The target was thiamine biosynthesis protein ThiS from Aquificaceae.

Target sequence: MRIKVNGEYFDFEKPINILELIEFFGVKLRPVGLAVAINEDIVPKSKYQETFVKDGDCVEIIELVGGG

Starting nanobody, numbered sequentially along the chain: QVQLVESGGGSVQAGGSLRLSCAASGQDIGDHPRGWFRQAPGKEREGVAALAPGYGATYYADSVKGRFTVSLDNAKNTVYLQMNSLKPEDTALYYCAAMEGPYGYINRPEEYAYWGQGTQVTVSA

This is the structural model for those sequences.
Amino acid sequence: MRIKVNGEYFDFEKPINILELIEFFGVKLRPVGLAVAINEDIVPKSKYQETFVKDGDCVEIIELVGGG
Amino acid sequence: QVQLVESGGGSVQAGGSLRLSCAASGQDIGDHPRGWFRQAPGKEREGVAALAPGYGATYYADSVKGRFTVSLDNAKNTVYLQMNSLKPEDTALYYCAAMEGPYGYINRPEEYAYWGQGTQVTVSA
């Protein structure tokens, strides 16, 4: 499975949901200052664990620095 | 302390192959990510290939995907970069790197704590 994350391609041998994906990149789940979009559609934080990325997905992980 | 030693660099004609090795010694870094980076004269250091064994995850720069393969031999604490179909544009000093922790953007050099001294790869037309 190959996905694009913040403009760069990554390959994963196993299915990965959004919660696992942000953990992989060292991004902590938090109520403010974090957004994730798949193919330009923002995913609600309540859906992270049940939302799996698919081969060819474009993922944007958006963090607000200083707003922490 | 973790020490990384690269080997396997050299000169090769375009279309040829090389295999780089990077042996880790000192503290056990387990399944923390390992990466290969390169720097050509007058250019910034760039990520080439990386792997995170704990997630079964890999990264390849667009310019090398399909030609380069990164792998890890856990028993020897050695990461490899198999470079096939080499091009003159691949000429650079190649660095091995390892993260101090298990998480981070494996393609970004600023995420890496331990670095080797580099091995030169030269590809002639």

All structures and changes in binding described here were computed, not measured.

## Candidate 1

The binder carrying tyrosine 55 to asparagine was predicted to underperform the incumbent, the best design so far, which was then the starting nanobody. In CDR2, Tyr55 had hydrogen-bonded to Glu23 and packed against Phe24, both on a target helix. Asparagine gave no reliable pose, probably because it lacked the reach and aromatic surface to serve both partners.

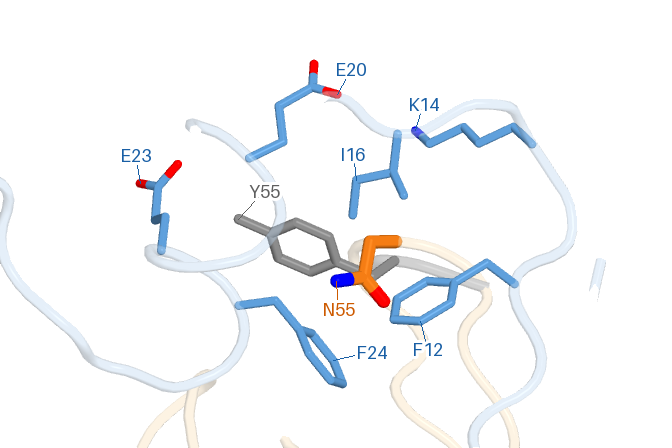
Tyrosine 55 to asparagine near target Glu23 and Phe24, with the old side chain gray, the new one orange and target residues blue. Here and below, any dashes link polar atoms that lie close in one sampled model; only those that persist from model to model count as bonds in the text.

## Candidate 2

Alanine 52 to asparagine was predicted to make the binder more potent than the incumbent. This CDR2 position rested against target Phe24 both before and after, while framework Asp62 lost its contact with target Tyr9. The larger side chain may have fitted more snugly, but the contacts did not explain the gain. Asn52 was carried forward.

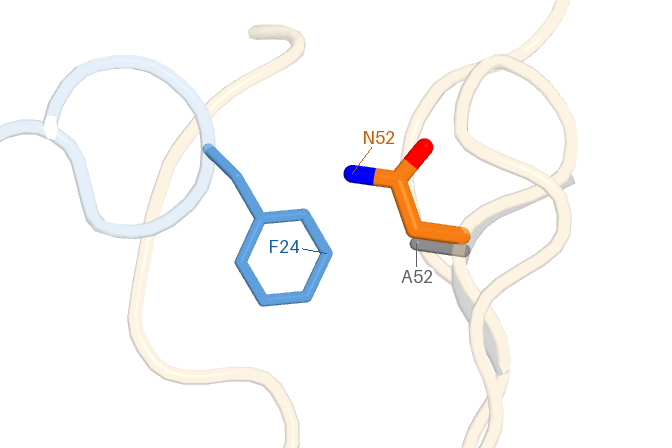
Alanine 52 to asparagine beside target Phe24.

## Candidate 3

Following glycine 104 to leucine, predicted affinity fell far below the incumbent's. Gly104, in CDR3, had formed a backbone hydrogen bond with the backbone of target Phe24, and the variant found no dependable binding position. Glycine permits close approaches and unusual backbone angles, either of which leucine could have prevented.

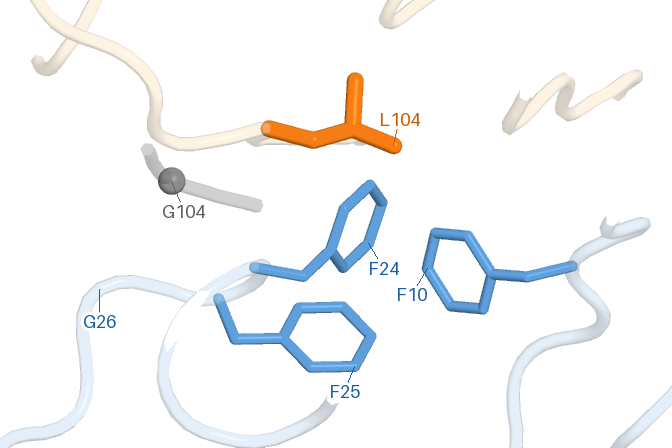
Glycine 104 to leucine, overlaid on the earlier design's pose, with target Phe10, Phe24, Phe25 and Gly26.

## Candidate 4

With aspartate 28 to asparagine, the binder roughly matched the incumbent in predicted binding. Neither residue made lasting contact with the target from this CDR1 position, so removing the negative charge apparently mattered little. Asp28 stayed.

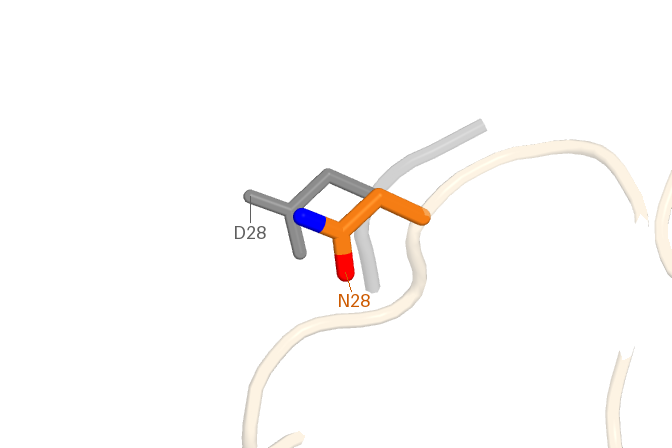
Aspartate 28 to asparagine, with no target residue close enough to draw.

## Candidate 5

Together, tyrosine 59 to tryptophan, glycine 104 to serine and tyrosine 105 to lysine left the binder far less potent than the incumbent in the prediction. Tyr59 in CDR2 had packed on target Phe10, while in CDR3 Gly104 had bonded to the target backbone and Tyr105 had leaned on target Phe25. No convincing complex emerged. A bulkier ring, a crowded glycine site or a charge beside an aromatic patch could each have been responsible.

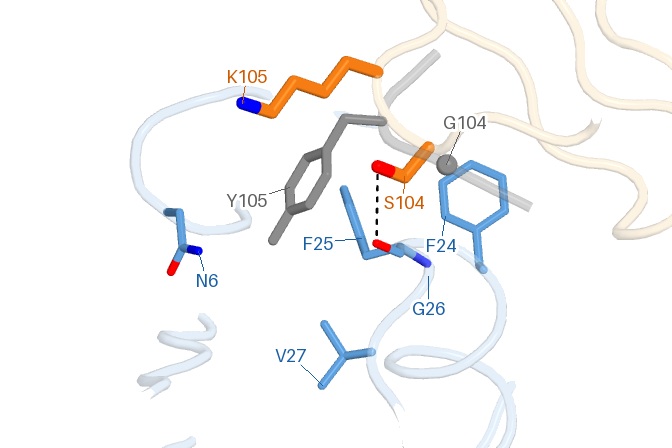
Glycine 104 to serine and tyrosine 105 to lysine near target Asn6, Phe24 and Phe25.

## Candidate 6

After isoleucine 29 to valine, glycine 56 to alanine and tyrosine 103 to histidine, computed affinity rose above the incumbent's. Position 29 in CDR1 remained out of steady contact. In CDR2, Ala56 kept the backbone hydrogen bond to target Glu13 and added packing against that residue. In CDR3, His103 lay against target Glu23 and Phe24 as tyrosine had, with a smaller ring. No single substitution could be credited, and all three were carried forward.

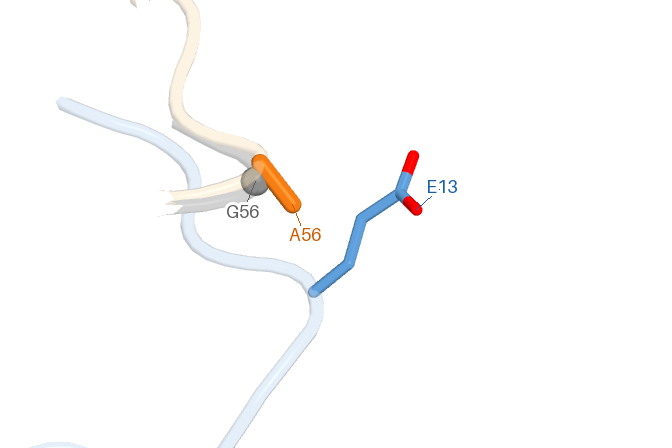
Glycine 56 to alanine beside target Glu13.

## Candidate 7

A binder combining alanine 56 to isoleucine, glycine 104 to leucine and tyrosine 105 to histidine was predicted to underperform the incumbent by a wide margin. The original residues had engaged target Glu13, Phe24 and Phe25, respectively, but the variant could not be placed with confidence. Leu104 had already been damaging alone, so little could be concluded about the other two.

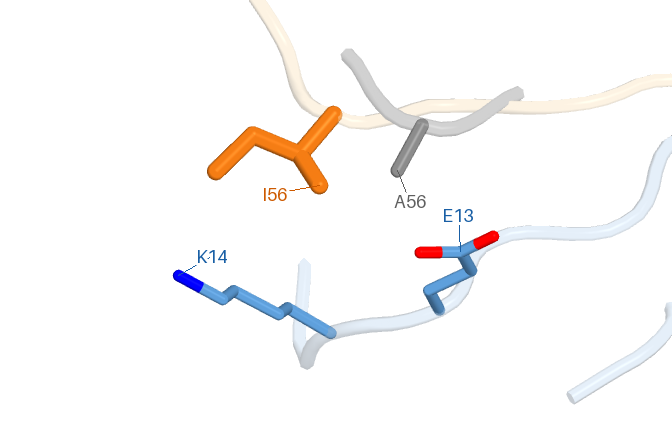
Alanine 56 to isoleucine near target Glu13 and Lys14.

## Candidate 8

Proline 53 to threonine, alanine 56 to glycine and isoleucine 106 to valine were expected to render the binder much less potent than the incumbent. The modelled pose became uncertain. Pro53 had no steady target contact, though it may have stiffened CDR2, and Ala56 had touched target Glu13. Ile106 in CDR3 had packed against both target Phe10 and Phe24, a span that the shorter valine might have filled poorly.

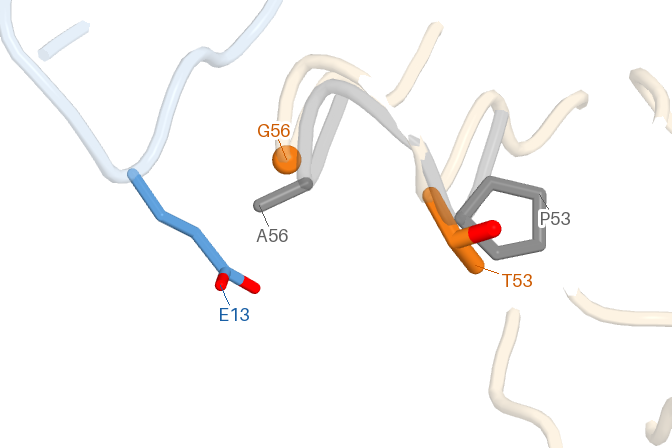
Alanine 56 to glycine and proline 53 to threonine, with target Glu13.

## Candidate 9

Predicted affinity held at about the incumbent's level after glutamate 110 to serine. Although in CDR3, this position made no persistent target contact with either side chain, which probably explained the indifference to size and charge. Glu110 was retained.

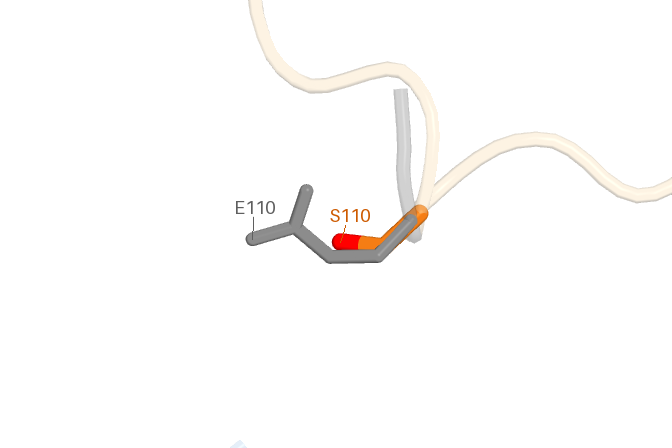
Glutamate 110 to serine, with no target residue within drawing range.

## Candidate 10

Carrying glutamate 111 to lysine, the binder performed about as well as the incumbent in the calculation. This CDR3 position also stayed out of steady contact. Elsewhere, the binder gained hydrogen bonds from the Gly54 backbone to target Lys14 and from Tyr105 to target Asn6, plus a salt bridge from Arg108 to target Glu8. These extra polar contacts brought no clear predicted benefit, and Glu111 stayed.

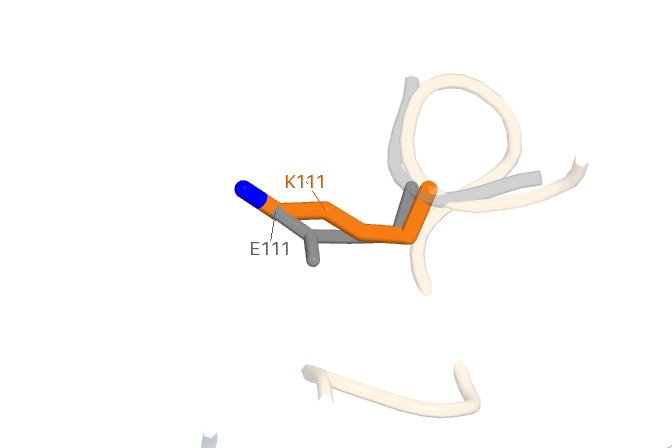
Glutamate 111 to lysine, with no target residue near enough to show.

## Candidate 11

Asparagine 52 to arginine, alanine 57 to arginine and asparagine 107 to aspartate made the binder far less potent than the incumbent, according to the prediction. In CDR2, Asn52 had touched target Phe24, and Ala57 had nestled against target Phe12 and Phe24. Asn107 in CDR3 had packed on target Phe10 and hydrogen-bonded to target Glu8. No trustworthy pose remained. The arginines may have crowded the aromatic surface, and aspartate may have repelled Glu8, but these effects were not separated.

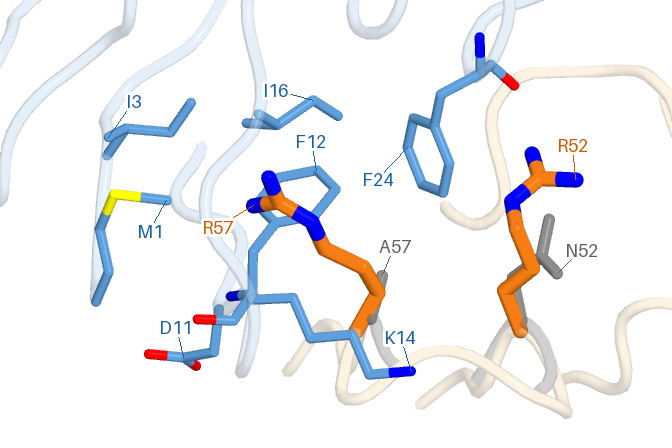
Alanine 57 and asparagine 52 each to arginine, overlaid on the earlier pose, with target Asp11, Phe12 and Phe24.

## Candidate 12

Following alanine 56 to glycine alone, modelled affinity stayed close to the incumbent's. The backbone hydrogen bond to target Glu13 survived, while the packing on Glu13 and the bond from binder Asn107 to target Glu8 disappeared. The methyl group thus seemed dispensable. That pointed toward Val29 or His103 for the gain in candidate 6, and toward Thr53 or Val106 for the loss in candidate 8. The incumbent kept Ala56.

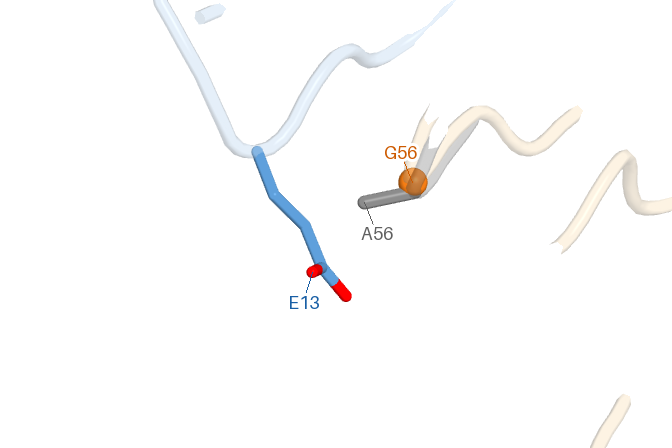
Alanine 56 to glycine next to target Glu13.

## Candidate 13

The binder bearing tyrosine 105 to tryptophan was predicted to outperform the incumbent. Tyrosine had packed only against target Phe25, whereas tryptophan also reached target Val5, Asn6 and Phe10. Its broader ring system probably buried more of the largely hydrophobic surface between helix and strands. Trp105 was carried forward.

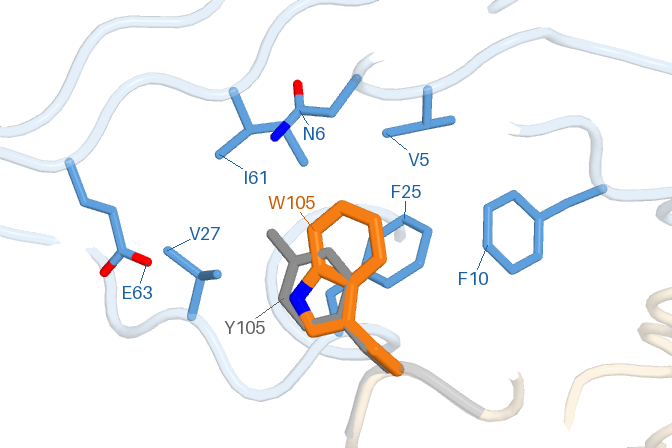
Tyrosine 105 to tryptophan among target Val5, Asn6, Phe10 and Phe25.

## Candidate 14

Isoleucine 106 to threonine was expected to leave the binder far less potent than the incumbent. Ile106 had bridged target Phe10 and Phe24, and with threonine the binding position was no longer well defined. Both side chains are beta-branched, so the likely problem was lost hydrophobic bulk and a hydroxyl facing aromatic rings. A need for bulk would also fit the valine in candidate 8.

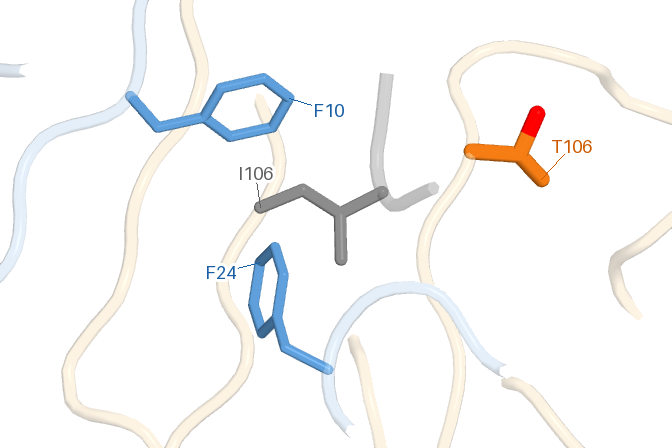
Isoleucine 106 to threonine beside target Phe10 and Phe24.

## Candidate 15

With glycine 104 to phenylalanine, computed affinity dropped steeply from the incumbent's. As with leucine, no credible pose replaced the one in which Gly104 bonded to the backbone of target Phe24. Despite the aromatic surroundings, this position apparently could not accommodate a ring.

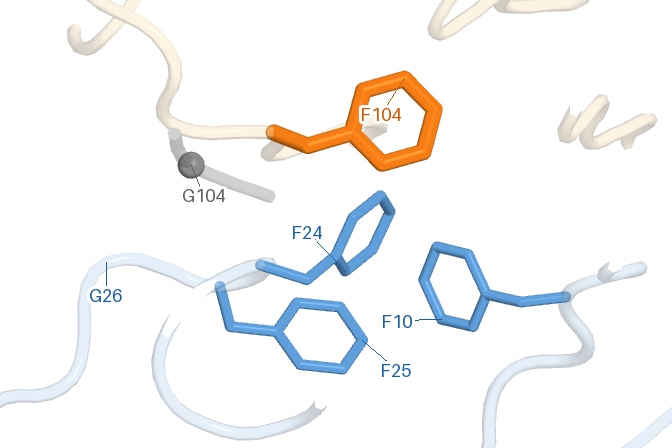
Glycine 104 to phenylalanine, overlaid on the earlier pose, with target Phe10, Phe24, Phe25 and Gly26.

## Candidate 16

The binder with threonine 58 to valine, tyrosine 59 to phenylalanine and isoleucine 106 to threonine fell far short of the incumbent in predicted binding. Thr58 in CDR2 had formed a backbone hydrogen bond with Asp11 on a target strand, beside the contact of Tyr59 with target Phe10. The complex was again uncertain. Thr106 alone had been enough for such a loss, so the cost of removing the two CDR2 hydroxyls remained unknown.

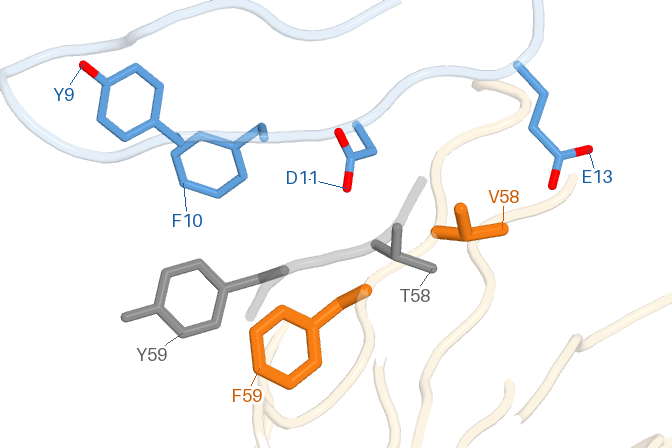
Threonine 58 to valine and tyrosine 59 to phenylalanine along target Tyr9, Phe10 and Asp11.

## Candidate 17

Tyrosine 59 to histidine, glycine 104 to alanine and asparagine 107 to aspartate were predicted to render the binder much less potent than the incumbent. The original residues had supplied packing on target Phe10 and hydrogen bonds to target Phe24 and Glu8, and the variant lacked a reliable pose. Even a methyl at 104 may have been too much, but a smaller ring at 59 or an acid facing Glu8 could also have been responsible.

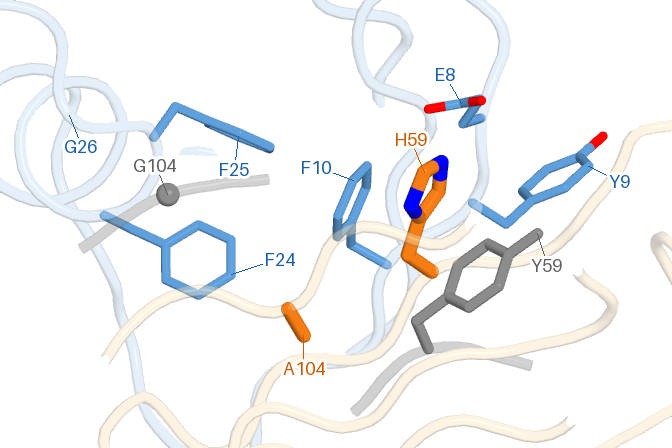
Tyrosine 59 to histidine and glycine 104 to alanine near target Glu8, Phe10, Phe24 and Phe25.

## The overall best

Candidate 13 was the best design, with a confidently modelled interface and far better predicted binding than the start. It carried Val29, Asn52, Ala56, His103 and Trp105.

Final sequence: QVQLVESGGGSVQAGGSLRLSCAASGQDVGDHPRGWFRQAPGKEREGVAALNPGYAATYYADSVKGRFTVSLDNAKNTVYLQMNSLKPEDTALYYCAAMEGPHGWINRPEEYAYWGQGTQVTVSA

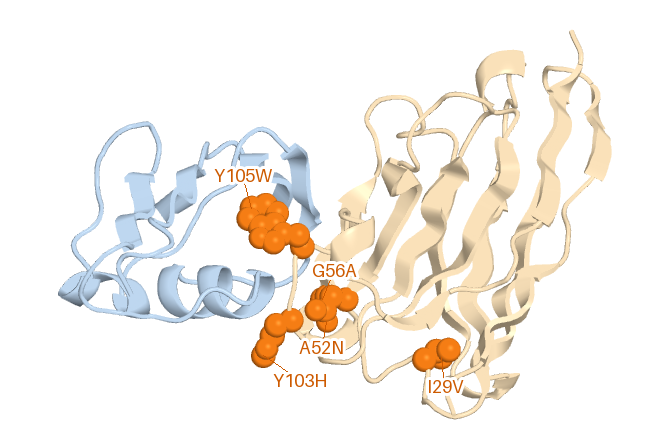
The final complex, with the target pale blue, the binder pale orange and side chains differing from the start as orange spheres.

## What this target wanted

The predictions favored covering target Phe10, Phe12, Phe24 and Phe25 with closely fitted side chains. On the binder, that meant tryptophan at 105, hydrophobic isoleucine at 106 and tyrosine at 55, which also bonded to target Glu23. Asparagine was preferred to alanine at 52. Ala57, Tyr59, His103 and Asn107 completed the packing, though none was tested alone.

Backbone hydrogen bonds held binder positions 56, 58 and 104 to target Glu13, Asp11 and Phe24. Position 56 accepted glycine or alanine, whereas every candidate replacing Gly104 fared far worse. In the final model, framework Asp62 and Lys65 added salt bridges to target Arg2 and Asp11, respectively, although Lys65 also lay near the like-charged Arg2.

The predictions argued against bulk at 104 and small polar residues at 55 or 106. Less certainly, since these appeared only in combinations, they disfavored arginine at 52 or 57, lysine at 105 and aspartate at 107. Charge changes at 28, 110 and 111, outside the contact surface, offered no predicted advantage.